# A nanobody interface on a MaoC family dehydratase

A loop tyrosine, flanked by an aspartate and an alanine, marks the site considered here on a MaoC family dehydratase from Chryseobacterium. The binder is a nanobody. All structures and changes in binding are computed predictions, not measurements.

Target sequence: MITINSFDEYSSFVGKIIGTSDWHLVDQEQINKFAEATLDYQWIHVDKQKAESEGPFKSTIAHGYLLISLIPYLWKQIADVRNVKMEINYGIENFKFGQAVPVNSLIKLQATIKSVNNLKGTVKVIVEAKLFIKDYAKPAYVGDVVFLYHFI

Starting nanobody: QVQLVESGGGLVQAGGSLRLSCAASGRTDSIDAMGWFRQAPGKERDIVAAIDLDDGSTYYADSVKGRFTISRDNAKNTVYLQMNSLKPEDTAVYYCNAESYDEFGYLIGQSWGQGTQVTVSS

Structure prediction before any mutation:
Amino acid sequence: MITINSFDEYSSFVGKIIGTSDWHLVDQEQINKFAEATLDYQWIHVDKQKAESEGPFKSTIAHGYLLISLIPYLWKQIADVRNVKMEINYGIENFKFGQAVPVNSLIKLQATIKSVNNLKGTVKVIVEAKLFIKDYAKPAYVGDVVFLYHFI
Amino acid sequence: QVQLVESGGGLVQAGGSLRLSCAASGRTDSIDAMGWFRQAPGKERDIVAAIDLDDGSTYYADSVKGRFTISRDNAKNTVYLQMNSLKPEDTAVYYCNAESYDEFGYLIGQSWGQGTQVTVSS
């Protein structure tokens, strides 16, 4: 985990992979809770018997949007951004899903700083988020996350 | 149906170099990507580098970027890992991996080599 105290420190990381999260287990309980929260009960996510017998993956799989929704949690394992009066999850851009994530897979987030711009006191940071699955070469997704900051 | 044979491992001094090779045989026309994973003592196996055999795009783990280079020999279905500026923390068993994808890009097959030991002495 790295610590970032200012706009200048953030800017020094532009173009760099700044780290990875710990491995996170995506179990059926988490998938089911996300299905309940989003009302997305598609059988490939929640029906073990049907997913195993009739599905293309021989297991249930995580919702793609569950995997994106985990970014704030996984990001905090990579970067500790300090001296912040305001922080906003401003947007997501250019996400492309790759590998499906079977239940009980281990995932980890890799973060690359793509840009850091000071827009008259509001610092806009674009982070490339790449989600790896243990023992798979192809990631579950690649995309950009946009954070806004006001530093103290 | 795909067999992978690693070679090039061994003992090397810190700061030194090694080149790993992985030769694929069998149904090699079905291979869409190849890569290297490593497992250090007491750690989970993790990706080191990968190459997509269709478009040539590469991935490198943060810990090896700028020091390691993955490449391929199109004529012989062989991938290489050139490992420069080796550090003691690079000590691990290195596994070759081959992946096959369906038309939607989902993994449908995976093969692993037996592994080759790399030991970097301080």
């Amino acid at each position: 985990m790295i610590t970032i105290n200012s706009f200048d420190e953030y800017s020094s990381f532009v173009g760099k992979i700044i780290g990875t999260s710990d491995w996170h287990l995506v179990d059926q309980e988490q998938i089911n809770k996300f299905a309940e929260a989003t009302l997305d009960y598609q059988w490939i996510h929640v029906d073990k018997q049907k997913a195993e017998s009739e599905g293309p993956f021989k297991s249930t799989i995580a919702h793609g949007y569950l995997l994106i929704s985990l970014i704030p949690y996984l990001w905090k394992q990579i970067a500790d951004v300090r001296n912040v009066k305001m922080e906003i999850n401003y947007g997501i851009e250019n996400f492309k899903f790759g590998q499906a994530v079977p239940v009980n897979s281990l995932i980890k987030l890799q973060a690359t700083i793509k840009s850091v711009n000071n827009l008259k006191g509001t610092v806009k940071v674009i982070v490339e988020a790449k989600l790896f699955i243990k023992d798979y070469a192809k990631p579950a997704y690649v995309g950009d996350v946009v954070f806004l900051y006001h530093f103290i | 149906q795909v067999q992978l044979v690693e070679s090039g491992g061994g003992l090397v001094q810190a700061g030194g170099s090694l080149r790993l090779s992985c030769a694929a045989s069998g149904r090699t026309d079905s291979i869409d990507a190849m890569g290297w994973f490593r497992q250090a003592p007491g750690k989970e196996r993790d990706i080191v580098a990968a190459i997509d055999l269709d478009d040539g795009s590469t991935y490198y783990a943060d810990s090896v970027k700028g020091r390691f280079t993955i490449s391929r020999d199109n004529a012989k279905n062989t991938v290489y890992l050139q490992m420069n500026s080796l550090k003691p923390e690079d000590t691990a068993v290195y596994y070759c991996n081959a992946e096959s994808y369906d038309e939607f890009g989902y993994l449908i097959g995976q093969s692993w080599g037996q592994g080759t030991q790399v030991t970097v002495s301080s």

Numbering is sequential along each chain and follows no antibody scheme. Mutations are always in the binder, and target residues are identified as such. Each variant is built on and compared with the current lead, initially the starting nanobody.

## CDR2 position 59 and accompanying sites

The first variant changes Ala50 to Gly, Tyr59 to Phe and Tyr101 to Leu. Ala50 grazes target Ala137, Tyr59 hydrogen-bonds to target Gln110 and rests on target Lys130 and Phe132, and Tyr101 lies against target Lys138. The predicted verdict is neutral, and the lead stands. Phe59 loses the hydrogen bond but reaches target Lys138 and Pro139, while Leu101 moves to target Gln99, so gains and losses may cancel.

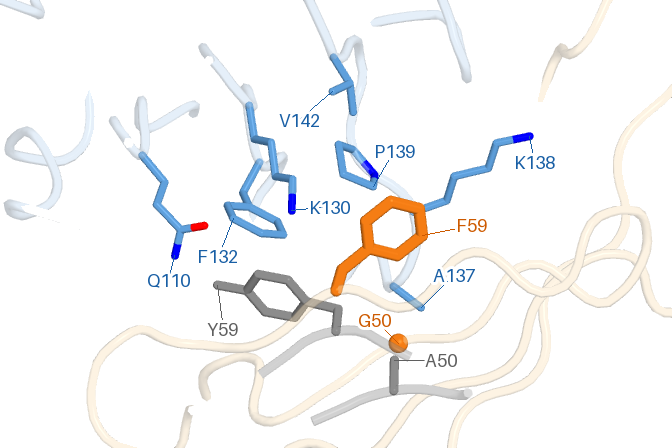
Tyr59 to Phe and Ala50 to Gly near target Phe132 and Ala137, with old side chains gray, new ones orange and target residues blue. Dashes in these pictures mark polar contacts in a single prediction; the text counts only contacts that most of the models share.

Tyr59 to Phe next accompanies Tyr101 to Asn and Glu99 to Asp, which shortens a side chain bonded to the backbone of target Ala137. The variant is predicted to bind far worse. No reliable pose emerges; Asp may fall short of that backbone, but its effect is not isolated.

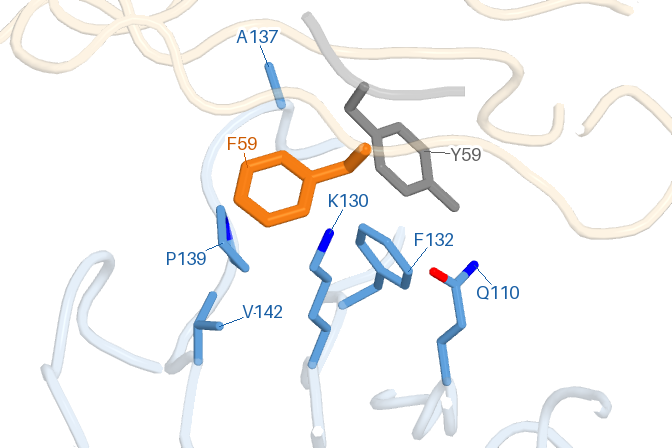
Tyr59 to Phe beside target Gln110, Lys130 and Phe132.

Tyr59 to Gly and Tyr101 to Pro remove the rings lying on target Phe132 and Lys138. Against the current lead, the modelled hold is looser. Neither replacement keeps a stable contact and the nanobody shifts, plausibly for lack of packing surface.

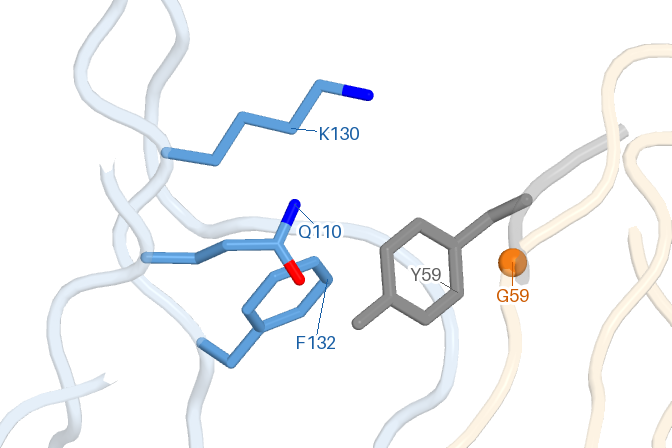
Tyr59 to Gly beside target Gln110, Lys130 and Phe132.

Tyr59 to Ile alone replaces the ring and its bond to target Gln110 with a branched hydrocarbon. Per the model, affinity probably rises, and this becomes the current lead. Ile59 sits against target Phe132 and Pro139, suggesting that nonpolar fit matters more here than the hydrogen bond.

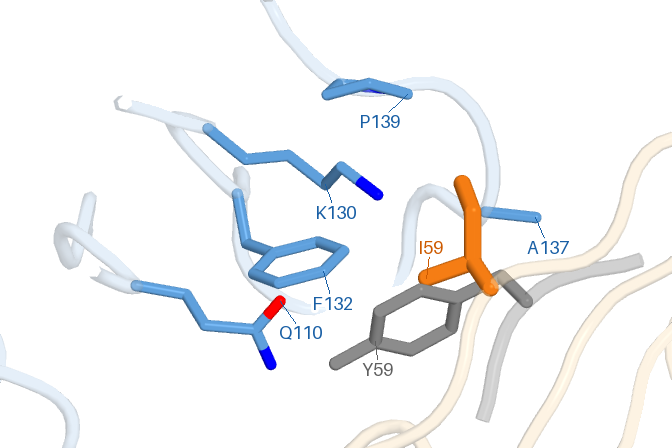
Tyr59 to Ile beside target Phe132 and Pro139.

## CDR3 and the target's loop backbone

Glu99 to Ile and Tyr106 to Lys alter the bond to target Ala137 and the ring resting on target Phe57 and Ala100. The computed verdict is a large loss. The complex cannot be placed with confidence, and either mutation could be responsible.

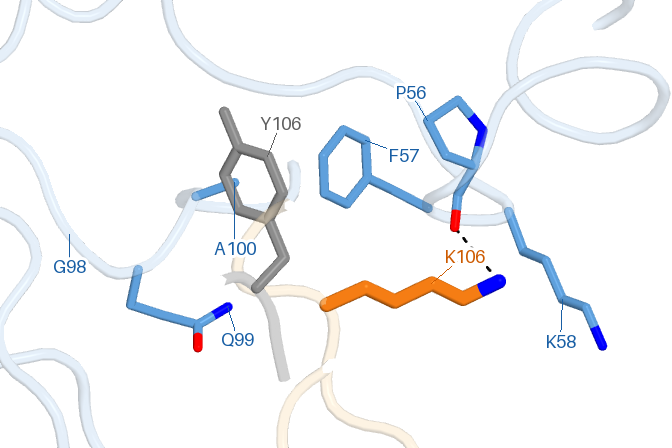
Tyr106 to Lys near target Phe57 and Ala100.

Tyr101 to Leu and Gln110 to Leu replace a contact with target Lys138 and a hydrogen bond to the backbone of target Asp135. Predicted binding is much worse, with no dependable pose. Leu101 appears in the earlier neutral variant, which casts suspicion on losing the Gln110 amide, although the backgrounds differ.

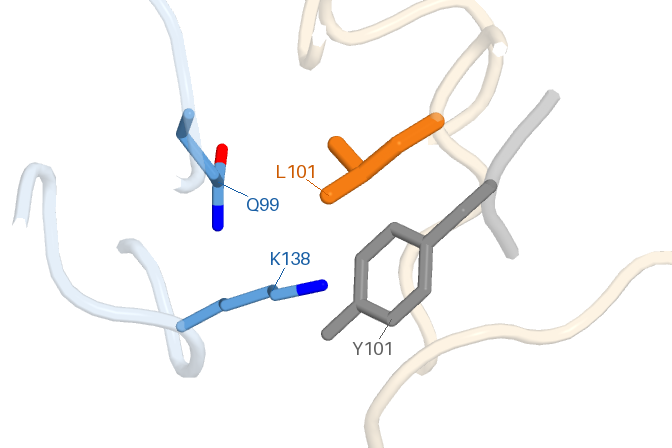
Tyr101 to Leu near target Gln99 and Lys138.

Asn97 to Gly, Glu99 to Lys and Gly105 to Pro come together. The first two positions touch target Ala137, Asn97 only lightly, and the Gly105 backbone bonds to target Lys138. The modelled hold is far looser and the geometry uncertain. Charge reversal and altered loop flexibility are both plausible causes.

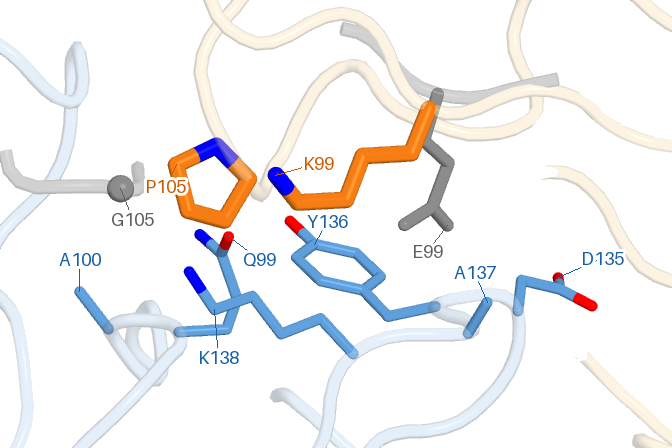
Glu99 to Lys and Gly105 to Pro, laid onto the lead's pose near target Ala137 and Lys138.

Gly105 to Ser and Tyr106 to Arg change neighbours that contact target Lys138, Phe57 and Ala100. The model suggests lower affinity. Ser105 only brushes target Gly98 and Gln99, while Arg106 lies on target Pro56 and Phe57. The cost may come from losing the glycine's backbone bond, the aromatic packing, or both.

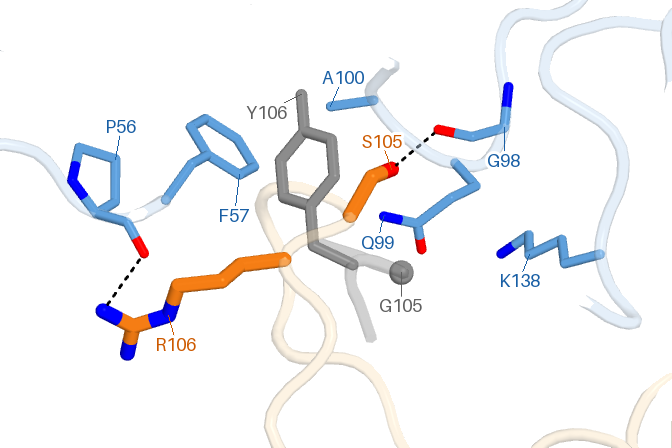
Gly105 to Ser and Tyr106 to Arg near target Pro56, Phe57 and Gln99.

Tyr101 to Thr alone shortens the side chain lying on target Lys138. The prediction is a large loss, without a trustworthy pose. A small, beta-branched residue probably lacks the reach of tyrosine or leucine.

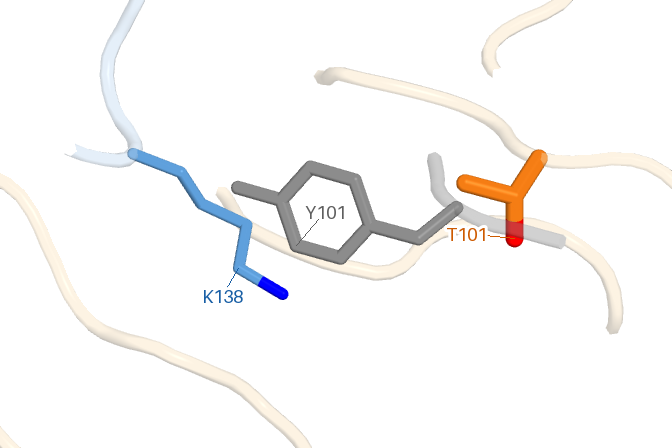
Tyr101 to Thr beside target Lys138.

Asp32 to Asn, in CDR1, joins Glu99 to Val and Leu107 to Val. Asp32 has no consistent partner, Glu99 bonds to target Ala137, and Leu107 covers target Tyr136 while its backbone bonds to target Gln99. The variant is expected to bind far worse. Its placement is unresolved, though valine's inability to replace the Glu99 hydrogen bond may contribute.

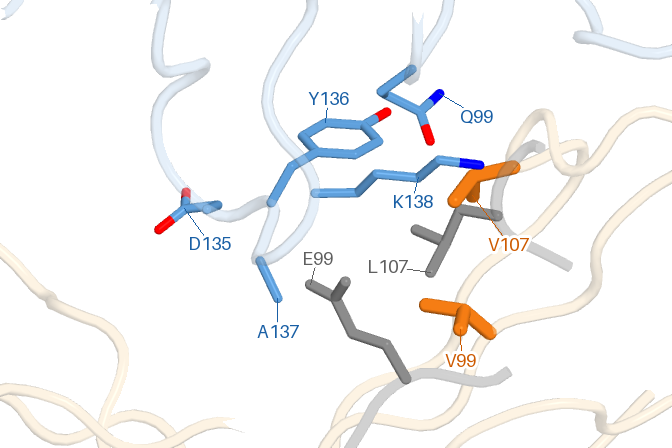
Leu107 to Val and Glu99 to Val near target Tyr136 and Ala137.

Gly105 to Ala adds one methyl group where the backbone bonds to target Lys138. The computed hold is looser than the lead's. That bond survives, but Tyr101 loses contact with the same lysine and Ile59 leaves target Pro139. Even a small side chain here seems to disturb packing elsewhere.

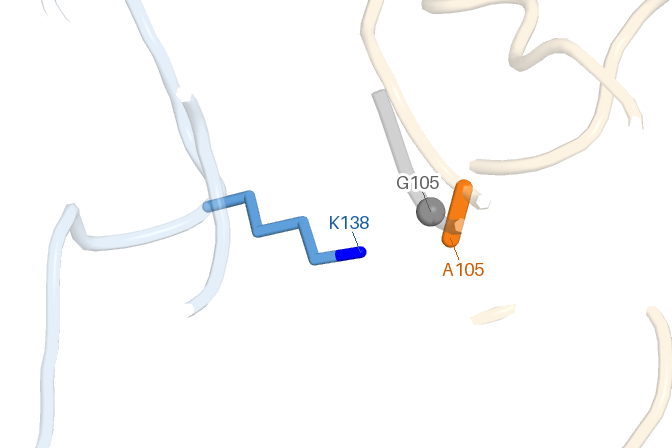
Gly105 to Ala beside target Lys138.

Glu99 to Ile, Tyr106 to His and Gln110 to Lys change the partners of target Ala137, Phe57 and Asp135, respectively. Modelled affinity falls sharply. No convincing pose remains, perhaps because two hydrogen bonds and a packing contact are disturbed at once.

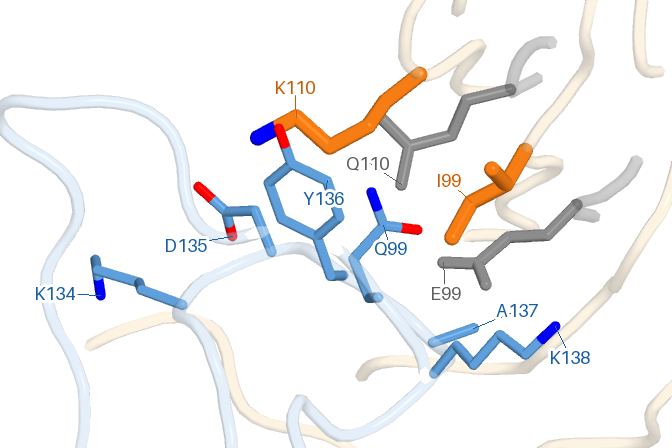
Glu99 to Ile and Gln110 to Lys near target Asp135 and Ala137.

Glu99 to Gln and Leu107 to Asp remove a negative charge beside target Ala137 and introduce one beside target Tyr136. The predicted verdict is a gain, and both join Ile59 in the current lead. Binder Gln99 only skims target Ala137, while Asp107 retains leucine's packing and backbone bond. Framework Glu44 gains target Trp23, and Ile59 trades target Phe132 and Pro139 for Ala137. These contacts do not clearly explain the improvement.

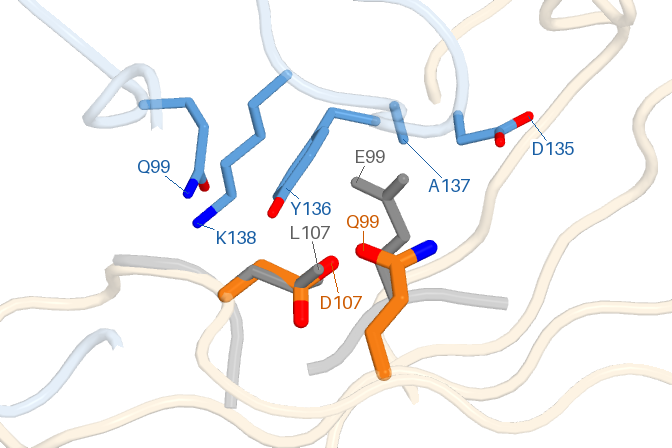
Leu107 to Asp and Glu99 to Gln near target Tyr136 and Ala137.

## CDR3 around target Phe57 and Tyr136

Asp102 to Met and Tyr106 to Glu alter a glancing contact with target Pro56 and the ring now spanning target Phe57, Gln99 and Ala100. Binding is predicted to be much worse, and the pose is undetermined. A carboxylate likely suits this largely nonpolar patch poorly, though Met102 may contribute.

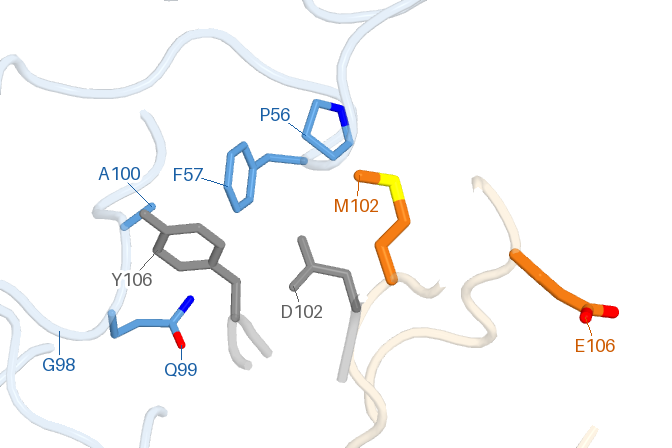
Tyr106 to Glu and Asp102 to Met, laid onto the lead's pose near target Pro56 and Phe57.

Gln99 to Asp shortens the binder residue skimming target Ala137, and Tyr106 to Phe removes the hydroxyl from the ring on target Phe57. The modelled hold is far looser, with no secure placement. Both Asp99 variants fare badly, hinting that length matters there, but a role for the hydroxyl cannot be excluded.

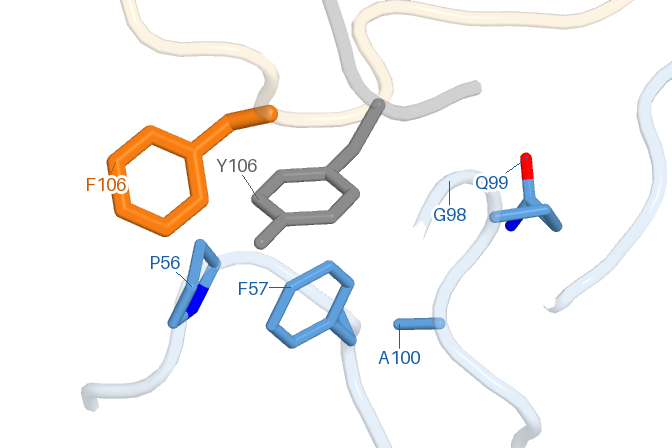
Tyr106 to Phe near target Phe57, Gln99 and Ala100.

Ile59 to Val and Tyr106 to Arg change the contacts with target Ala137 and the target Phe57 patch. Per the model, affinity drops steeply. The nanobody shifts, with Val59 on target Lys130 and Phe132 and Arg106 on target Pro56 alone. As in the earlier Arg106 variant, lost aromatic packing is a possible cause.

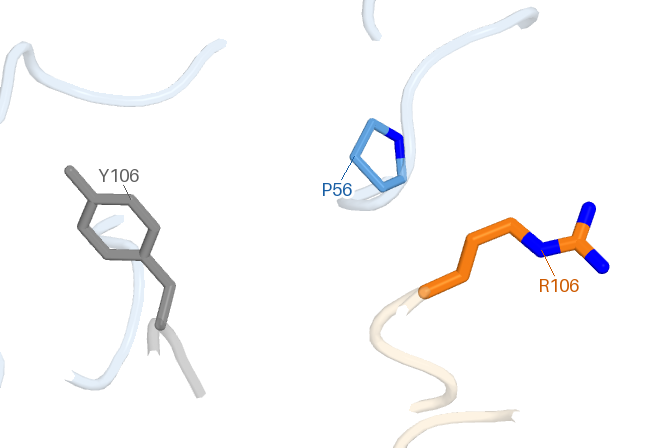
Tyr106 to Arg near target Pro56, with the old binder laid onto the new pose.

Tyr106 to Leu and Ile108 to Phe replace two residues touching target Phe57. The computed verdict is a large loss. No credible pose is available, but a ring at 108 apparently does not substitute for one at 106.

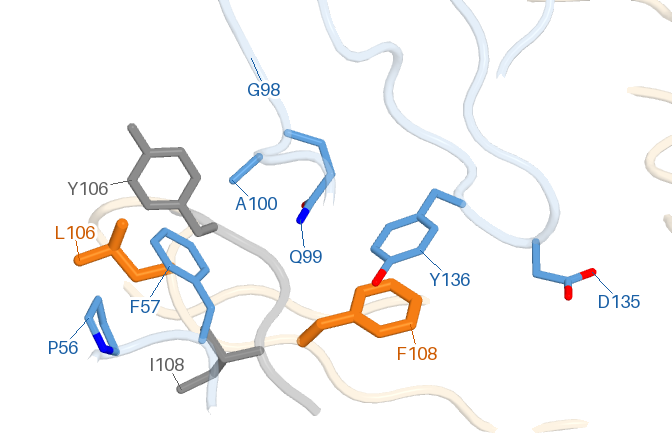
Tyr106 to Leu and Ile108 to Phe near target Phe57.

Gln99 to Glu, Asp107 to Lys and Ile108 to Gln change the binder residues beside target Ala137, Tyr136 and Phe57, respectively. The variant is predicted to bind better and becomes the current lead. Glu99 regains its bond to the backbone of target Ala137. Lys107 keeps the aspartate's contacts and adds a bond to the backbone of target Asp135, while Gln108 has no persistent contact. The Gly105 backbone also bonds to target Gln99. The added hydrogen bonds plausibly explain the gain, although no single mutation can be credited.

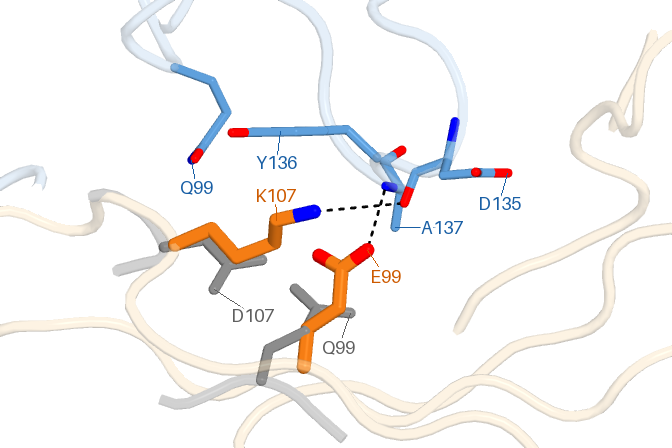
Asp107 to Lys and Gln99 to Glu near target Asp135, Tyr136 and Ala137.

## The whole interface

This last lead is the best design overall, with a confidently modelled interface and far better predicted binding than the start. Its net mutations are Tyr59 to Ile, Leu107 to Lys and Ile108 to Gln.

Final nanobody: QVQLVESGGGLVQAGGSLRLSCAASGRTDSIDAMGWFRQAPGKERDIVAAIDLDDGSTIYADSVKGRFTISRDNAKNTVYLQMNSLKPEDTAVYYCNAESYDEFGYKQGQSWGQGTQVTVSS

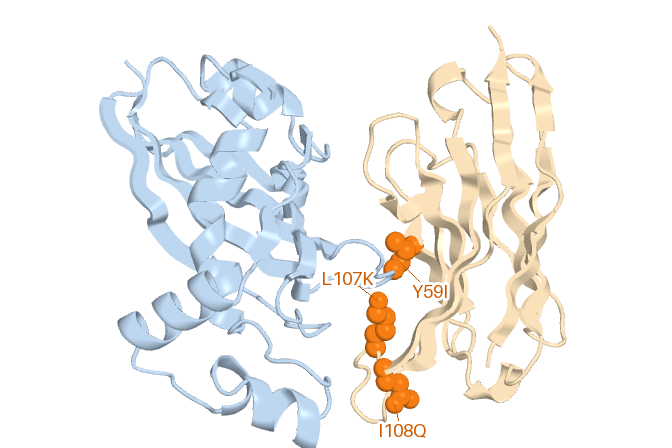
The final complex, with the target pale blue, the binder pale orange and side chains that differ from the start as orange spheres.

The predictions favor polar side chains long enough to reach the backbone of target Asp135 and Ala137, as binder Glu99, Lys107 and Gln110 do. Gln at 99 with Asp at 107 is also accommodated. The unmutated framework supports this patch: Phe37, Ile47 and Trp112 supply packing, while Glu44, Arg45 and Asp46 pair with target Lys134, Asp135 and Lys108, respectively.

They also favor Ile over Tyr at 59, although its contacts fade in the final model, along with a large residue such as Tyr at 101, Gly at 105 and Tyr at 106 against target Phe57. The clearest choices to avoid are Thr101 and Ala105, each of which weakens predicted binding alone. Replacing Tyr106 or Gln110, or placing a short, branched or positive residue at 99, is also disfavored, though that evidence comes only from combined mutations.